Review of a nanobody designed against the toxin Doc

The starting design was a 122-residue nanobody (VHH) modelled against the C-terminal end of Doc, a toxin from Bacillota. The structures and every effect on binding described here came from structure prediction, so they are plausible estimates and none was measured.

Target sequence: MKRLTRHQVLRLHTMLINETGGCYGLRDEGLLDSALNAPFQSFDGEDLYQTVPAKAARLGFSLINNHAFIDGNKRIGILVMLTFLEMNGFTPDCTDDELIQLGLQLAAGQMDDRQLLDWIIDHV

Starting nanobody sequence: QVQLQESGGGLVQAGGSLRLSCAKSGRDSSIRAMGWFRQAPGKEREFVAAIRGKQGFTNYADSVKGRFTILRDKGMNTAYLQMNSLEPEDTAVYYCAAGPSFRGNEVVNAFWGQGTQVTVSS

Co-folded model of the target and the binder:
Amino acid sequence: MKRLTRHQVLRLHTMLINETGGCYGLRDEGLLDSALNAPFQSFDGEDLYQTVPAKAARLGFSLINNHAFIDGNKRIGILVMLTFLEMNGFTPDCTDDELIQLGLQLAAGQMDDRQLLDWIIDHV
Amino acid sequence: QVQLQESGGGLVQAGGSLRLSCAKSGRDSSIRAMGWFRQAPGKEREFVAAIRGKQGFTNYADSVKGRFTILRDKGMNTAYLQMNSLEPEDTAVYYCAAGPSFRGNEVVNAFWGQGTQVTVSS
């Protein structure tokens, strides 16, 4: 299974800010690492998130809600999630408007990672 | 508007098999999932099976796992429910549903078919 490294995520965030505006910068390195590691956590010898879509859902949810960056946490969370899906053989099918609404729902606490998984399942 | 047409219901002996079909007509690019639900007399409608997204992810109610298989054609316009090892408890009206997404075992903003009767005699 292919994973995004911390360095790759930082590069994606810089590119995202360059293209769409906002402030550069990582506010909390530990919160970023926590979000990147969360999808791959195990308990009692078994992965908590067993499939690529389930890991992608946790990854996007954690990046958005951990707020590790100064700016663009919604945007980078969705971008990294979609990139992780593509790297692992799943091509998302959605419009820009659908992505915007998804990000707003996640940030407003209106969607948990289980509901995000349902969204992913329906769009890949 | 999207319309769903079920077929393939009928009477079958316990242990037998049936294959239900659901043809979707009409254009709506937001439809990404199709599924089957059933309602037995005196019971609430319950989830049976779903097939979702371009990848065709499937999920099933526990009561039908290993006996029922949901399938879909390449064009995503027809879903099938292959029902094997049928039991009298499977007797119900089976409804096809289609919509943009699932939330748990429910189809959000679903279009529904008219239903087809499946009767399993002992």

Residues are numbered sequentially along each chain, without an antibody numbering scheme. The site comprised Doc's last helix, bearing Asp118, Ile121, Asp122 and His123, the terminal Val124, a neighbouring loop from Phe90 to Cys94, and the helical residues Pro53 and Glu98.

In CDR1, the nanobody's Arg32 formed a salt bridge with Doc's Glu98, hydrogen-bonded to His123 and the Asp93 backbone, and rested against Asp122 and His123. In CDR2, Arg52 paired with the target's Asp118 and Asp122, Lys54 and Gln55 made main-chain hydrogen bonds with Val124, and Phe57 lay on a nonpolar patch formed by Pro53, Phe90, Ile121 and Val124. In CDR3, the backbones of Phe102 and Gly104 hydrogen-bonded to Doc's Asp122 and Asp118, respectively. All substitutions below were in the nanobody, and each variant was built from and compared with the incumbent, the best design up to that point.

1. Gly53Arg with Phe57Asn was predicted to bind far more weakly. Gly53 had lain just within reach of Doc's Ile121, Asp122 and Val124, while Phe57 covered the nonpolar patch. The variant could not be placed reliably on the target, so its contacts were unknown. Arginine may have been too large for the space at 53, and the small, polar asparagine would be poor cover for the patch, but the two effects could not be separated. The starting design remained the incumbent.

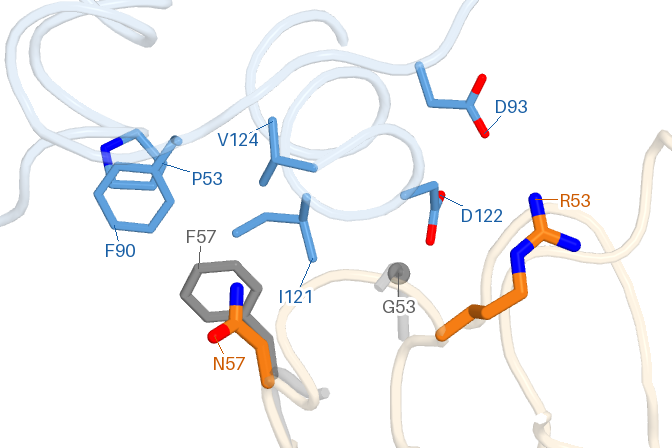
Gly53Arg and Phe57Asn laid onto the earlier pose near Doc's Pro53, Phe90, Ile121 and Val124, with old side chains in gray, new ones in orange and target residues in blue. Each close-up shows one of several predicted models, with close polar atoms joined by dashes; the text goes by what most predictions agree on, which may be fewer bonds.

2. The pair Phe57Leu and Phe102His was predicted to be strongly deleterious. Phe57 had spread its ring over Doc's Pro53, Phe90, Ile121 and Val124, and Phe102 had bonded to Asp122 through its backbone. No dependable binding pose emerged after the change. Leucine is hydrophobic but offers less surface than phenylalanine, and histidine, though able to make the same backbone bond, is more polar. Either could have contributed, and neither was kept.

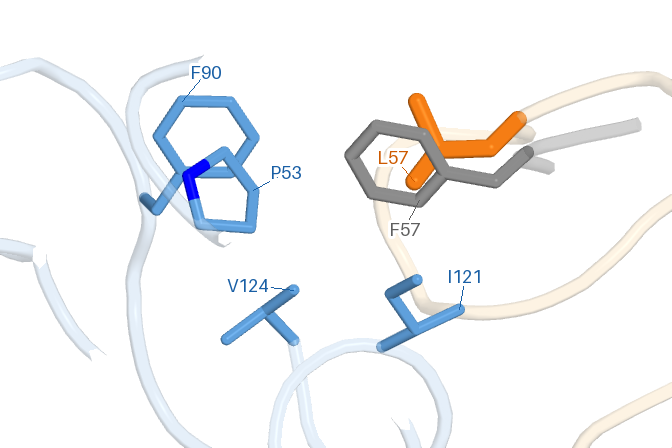
Phe57Leu beside Doc's Pro53, Phe90, Ile121 and Val124.

3. With Phe57Leu and Phe102Trp, the nanobody was predicted to bind more weakly. Leu57 still met Doc's Ile121 but no longer reached Pro53, Phe90 or Val124, and the nanobody's Lys54 lost its hydrogen bond to the Thr91 backbone. Trp102 preserved the backbone bond to Asp122. Reduced cover of the patch was a likely cost, although leucine was not tested alone. This variant differed from variant 2 only at 102, so alongside Leu57 tryptophan was better tolerated than histidine. The incumbent stood.

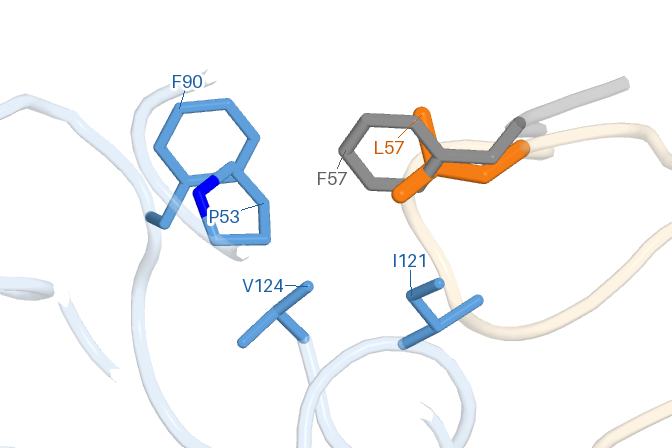
Phe57Leu in variant 3, with Doc's Pro53, Phe90, Ile121 and Val124.

4. Gly53Arg combined with Lys54Gly was predicted to weaken binding greatly. Lys54 had hydrogen-bonded to the backbone of Doc's Thr91, lain against Asp93 and Val124, and joined Val124 main chain to main chain. The variant's position on Doc was uncertain. Glycine would remove the side-chain contacts and could loosen the loop, while Arg53 again added bulk close to the target. Both substitutions were dropped.

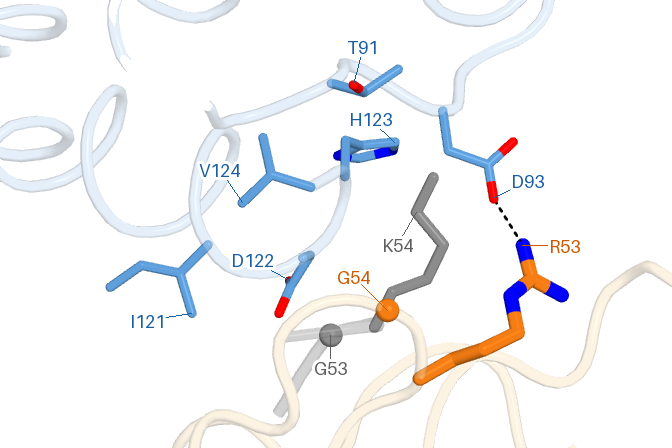
Lys54Gly and Gly53Arg near Doc's Thr91, Asp93, Asp122 and Val124.

5. Lys54Tyr and Gln55Leu together were predicted to be highly deleterious. The original residues had both made backbone hydrogen bonds with Doc's Val124, and Gln55 had also leaned on Phe90. No convincing complex was obtained with the replacements. Backbone bonds can in principle survive a change of side chain, but only if the loop keeps its shape. These more hydrophobic residues may have disturbed it, and tyrosine also removed a positive charge near Asp93. The incumbent was unchanged.

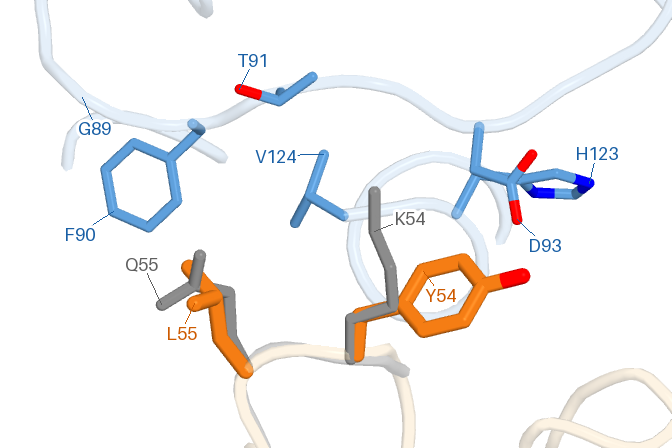
Lys54Tyr and Gln55Leu superimposed on the earlier pose, by Doc's Phe90, Thr91, Asp93 and Val124.

6. Arg52Leu alone was predicted to bind much more weakly. Arg52 had formed salt bridges with Doc's Asp118 and Asp122, hydrogen-bonded to the Asp118 backbone and rested on Ile121. The leucine variant found no well-defined pose. Leucine might suit Ile121, but it has neither charge nor a side-chain hydrogen-bond donor, and it probably left the aspartates without a partner. Arg52 was retained.

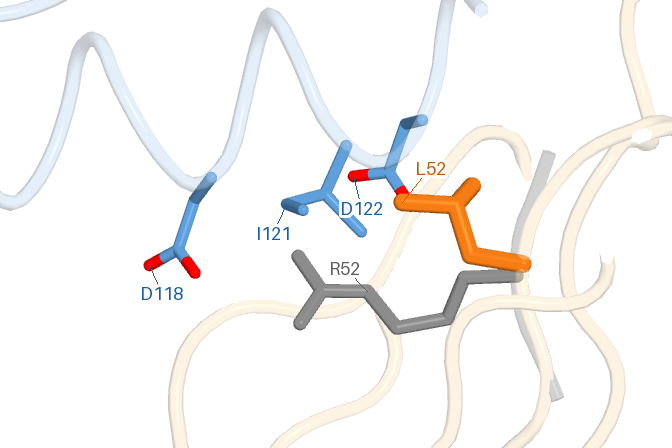
Arg52Leu placed on the earlier pose, facing Doc's Asp118, Ile121 and Asp122.

7. Ser101Gly with Gly104His, both in CDR3, was predicted to be beneficial. Position 101 only grazed Doc's Asp122 before and after. His104 merely brushed Asp118, where Gly104 had made a backbone hydrogen bond, and the nanobody's Arg32 lost its hydrogen bond to His123. The contacts therefore did not explain the gain. Glycine at 101 may have allowed a more comfortable loop conformation, but neither substitution was isolated. This variant became the incumbent.

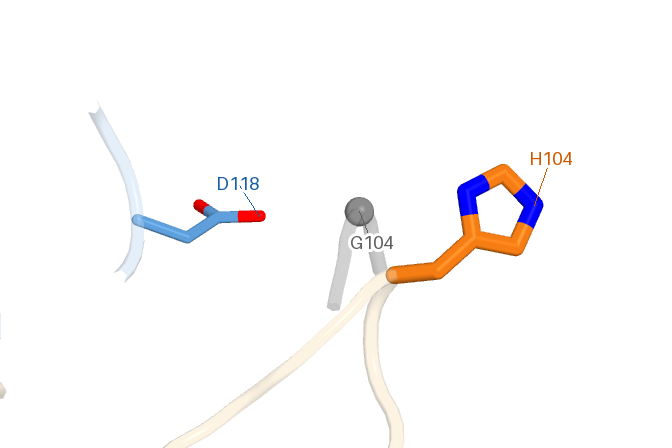
Gly104His next to Doc's Asp118.

8. Binding was predicted to be far weaker with Gly53Glu and Pro100Ala. Gly53 and Pro100 had each made only glancing contact with Doc's Asp122, with Gly53 also near Ile121 and Val124. The model could not settle on a pose for the variant. Glutamate would bring bulk and negative charge toward an acidic surface, and losing proline could relax CDR3. Neither change was carried forward.

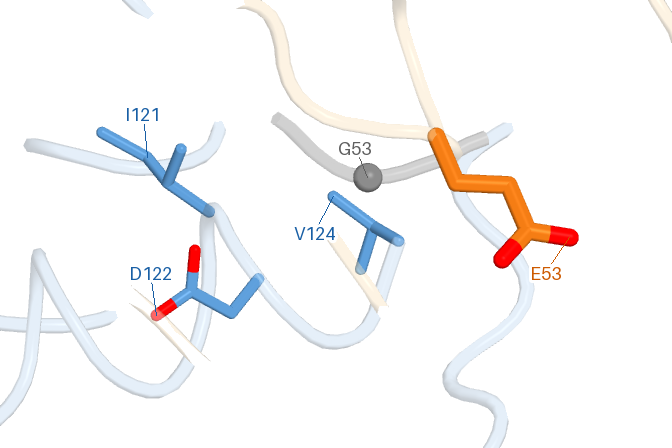
Gly53Glu overlaid on the earlier pose near Doc's Ile121, Asp122 and Val124.

9. Arg52Lys plus Gly101Tyr was predicted to be severely deleterious. Arg52 had bridged Doc's Asp118 and Asp122, and Gly101 had sat at the edge of Asp122. The variant had no trustworthy placement. Lysine keeps the charge but lacks the broad guanidinium group that lets arginine donate hydrogen bonds in several directions. Tyrosine could equally have crowded position 101, so this did not establish whether lysine alone would serve. The incumbent held.

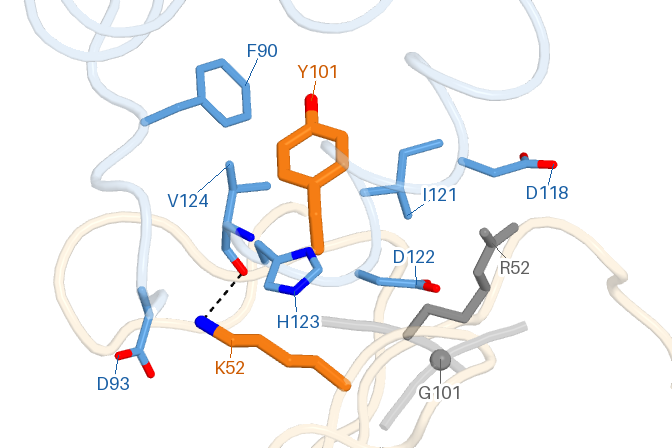
Arg52Lys and Gly101Tyr with Doc's Asp118, Ile121, Asp122 and His123.

10. The single substitution Arg52Tyr was predicted to weaken binding sharply. It removed the arginine's salt bridges to Doc's Asp118 and Asp122, and no reliable pose remained. Tyrosine is large and can donate a hydrogen bond, but it is neutral and rigid. Together with the leucine result, this suggested that the position needed positive charge and reach more than bulk. The substitution was discarded.

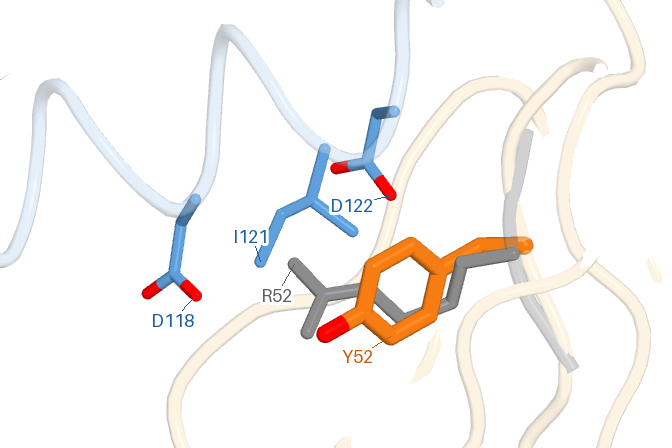
Arg52Tyr set onto the earlier pose beside Doc's Asp118, Ile121 and Asp122.

11. Gly53Gln was predicted to bind far more weakly. Glycine had made only faint contact with Doc's Ile121, Asp122 and Val124, yet replacing it left the complex poorly defined. Because glutamine is uncharged and was the only change, the likely cause was a lack of room or a backbone conformation that favors glycine. Either would also fit the earlier variants with arginine or glutamate here. Gly53 stayed.

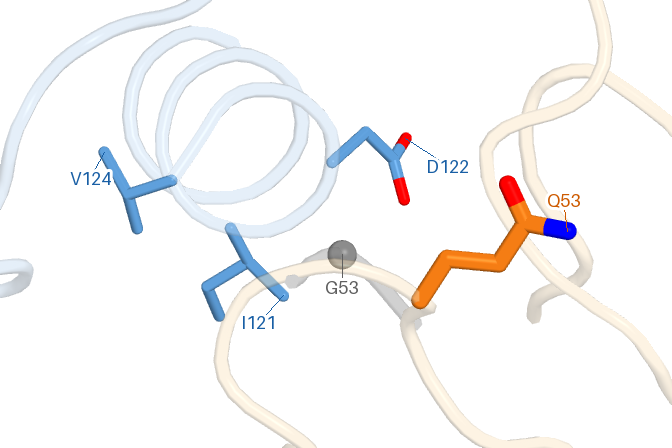
Gly53Gln laid over the earlier pose, with Doc's Ile121, Asp122 and Val124.

12. In CDR1, Arg32Tyr was predicted to be strongly deleterious. In the incumbent, Arg32 formed salt bridges with Doc's Asp93 and Glu98, hydrogen-bonded to the Asp93 backbone and lay against Asp122 and His123. The tyrosine variant could not be docked with any certainty. An aromatic ring might pack beside His123, but it could not balance the surrounding acidic groups, which probably accounted for the loss. Arg32 was kept.

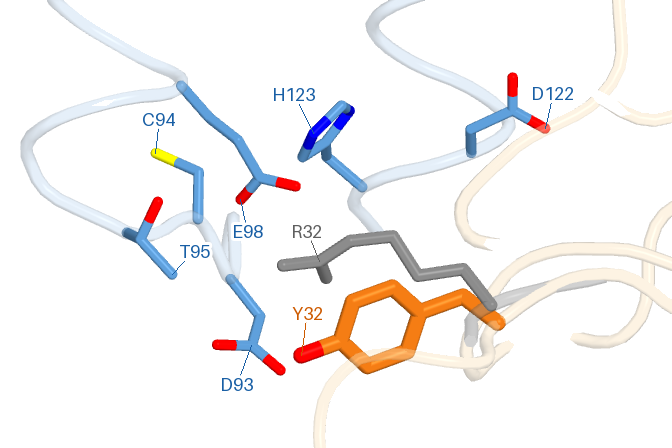
Arg32Tyr superimposed on the earlier pose among Doc's Asp93, Glu98, Asp122 and His123.

13. Ala33Leu with Phe57Asn was predicted to bind much more weakly. Ala33 had just skimmed Doc's Asp122, and Phe57 had covered the patch around Phe90 and Ile121. The resulting pose was too uncertain to interpret. Leucine may have crowded the helix, and asparagine would again put a small polar group on a hydrophobic surface. Asn57 had appeared only in pairs, so its own cost remained an inference. The incumbent was retained.

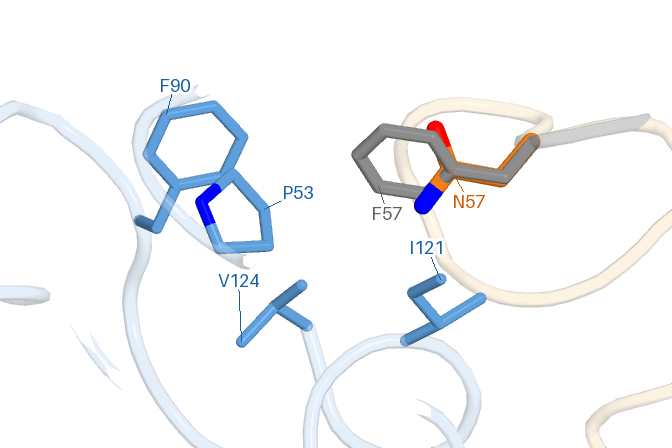
Phe57Asn placed on the earlier pose by Doc's Pro53, Phe90, Ile121 and Val124.

14. A large loss of binding was predicted for Gln55Tyr with Pro100Tyr. Gln55 had rested on Doc's Phe90 and Val124 and shared a backbone hydrogen bond with Val124, whereas Pro100 had scarcely met Asp122. No credible arrangement was found for the variant. Although tyrosine could in principle stack with Phe90, adding bulky rings and removing a proline may have distorted one or both loops. Neither substitution was adopted.

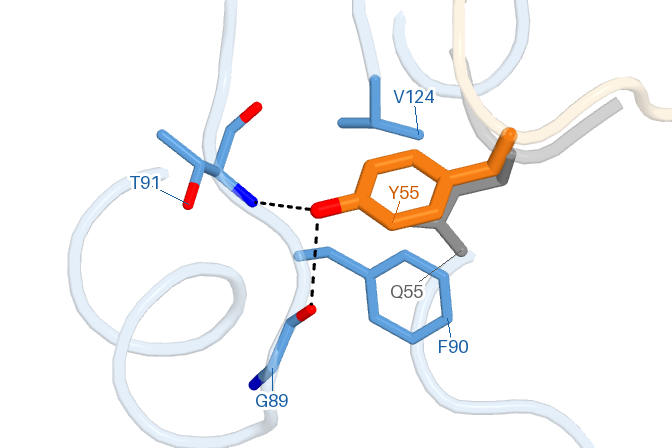
Gln55Tyr near Doc's Gly89, Phe90, Thr91 and Val124.

15. With Val108Ile, in CDR3, the nanobody was predicted to bind more tightly. Neither valine nor isoleucine made lasting contact with Doc, but the interface shifted elsewhere. The nanobody's Arg103 came to lie against the target's Asp118 and Trp119, and Arg32 regained its hydrogen bond to His123 while losing the one to the Asp93 backbone. The extra methylene group may have improved packing within the nanobody and so adjusted how CDR3 was presented. This variant became the incumbent.

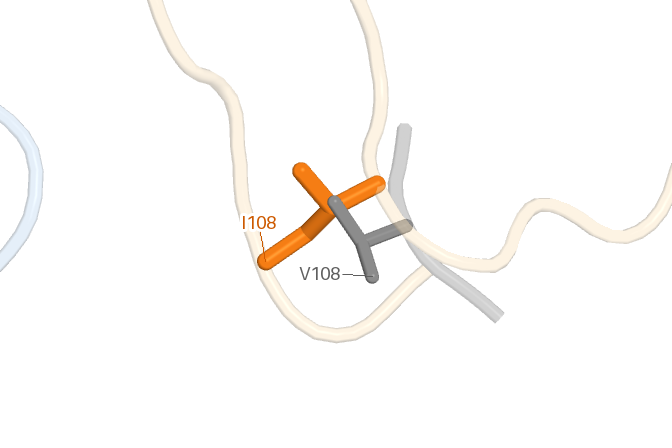
Val108Ile, with no target residue close enough to be drawn.

16. Gly101Arg was predicted to be highly deleterious. Gly101 had been in marginal contact with Doc's Asp122, and the arginine variant gave no dependable pose. A positive charge beside an aspartate might look attractive, but the nanobody's Arg52 already paired with that residue. Serine and glycine had both been accommodated at 101, whereas variants with tyrosine or arginine lost their pose, which suggested limited space. Gly101 was retained.

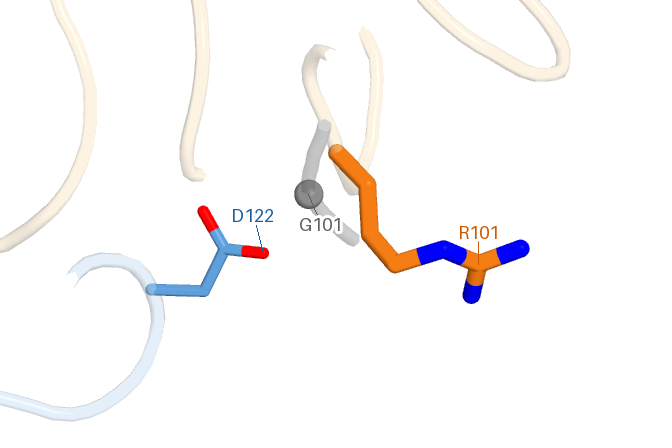
Gly101Arg beside Doc's Asp122.

17. His104Gly with Val107Pro was predicted to bind more tightly. By this stage His104 made a backbone hydrogen bond to Doc's Asp118, and the restored glycine did the same. Position 107 had no persistent contact with the target as either valine or proline, so the contacts did not account for the improvement. Proline may have stiffened CDR3, or glycine may have eased its turn. Both were carried forward in the new incumbent.

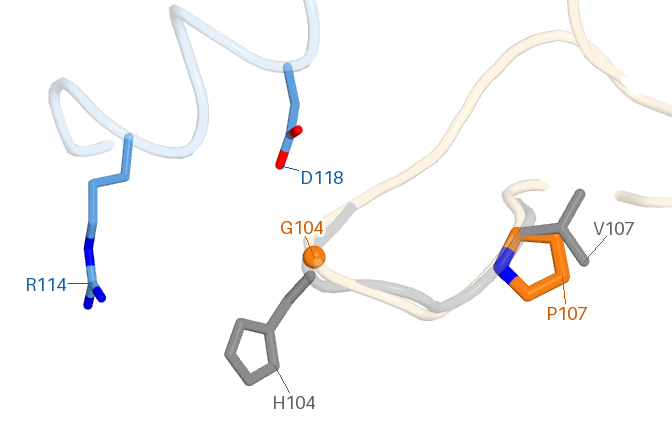
His104Gly and Val107Pro, with Doc's Arg114 and Asp118.

18. Arg32Thr was predicted to bind far more weakly. Arg32 had formed a salt bridge with Doc's Glu98 and both hydrogen-bonded to and rested against His123. Thr32 kept none of these interactions and only brushed Asp122. Since a large neutral residue and a small one had each fared badly here, arginine's combination of length and charge was probably what suited the site. The incumbent was unchanged.

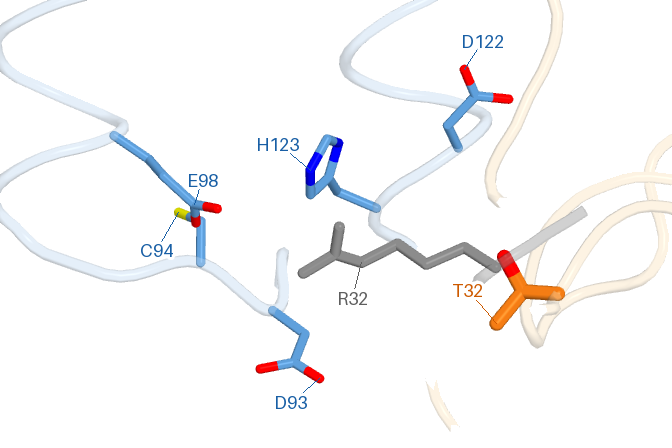
Arg32Thr near Doc's Asp93, Glu98, Asp122 and His123.

The best design overall was variant 17, which had a confidently modelled interface and was predicted to bind far more tightly than the start. Its net substitutions were Ser101Gly, Val107Pro and Val108Ile, all in CDR3, with position 104 back at glycine.

Final nanobody sequence: QVQLQESGGGLVQAGGSLRLSCAKSGRDSSIRAMGWFRQAPGKEREFVAAIRGKQGFTNYADSVKGRFTILRDKGMNTAYLQMNSLEPEDTAVYYCAAGPGFRGNEPINAFWGQGTQVTVSS

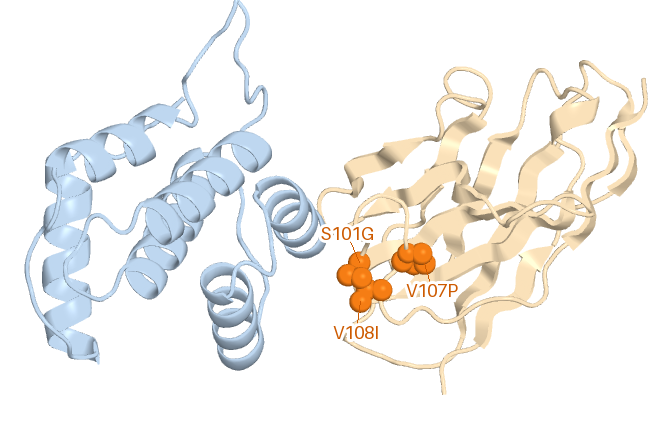
The whole final complex, with Doc in pale blue, the nanobody in pale orange and the side chains that differ from the start as orange spheres.

For this site on Doc, the predictions favored long, positively charged side chains against the acidic residues: the nanobody's Arg52 at the target's Asp118 and Asp122, and Arg32 at Glu98 and neighbouring His123. Every neutral replacement tried at these positions was predicted to be very costly. They also favored a CDR2 that held Doc's terminal Val124 through the backbones of Lys54 and Gln55, with glycine at 53 and the aromatic Phe57 covering the target's Phe90 and Ile121. The evidence for positions 54, 55 and 57 came only from paired substitutions and was less direct.

In CDR3, the predictions favored keeping the backbone hydrogen bonds from Phe102 to Doc's Asp122 and from Gly104 to Asp118, with a small residue at 101. They argued against adding bulk at 53 or 101, even with a complementary charge, and less firmly against shrinking Phe57 or replacing Pro100. The predicted gains all came from CDR3 positions whose side chains had little or no contact with Doc, most clearly Ile108, which pointed to refining the loop's shape while preserving the charged and nonpolar contacts around it.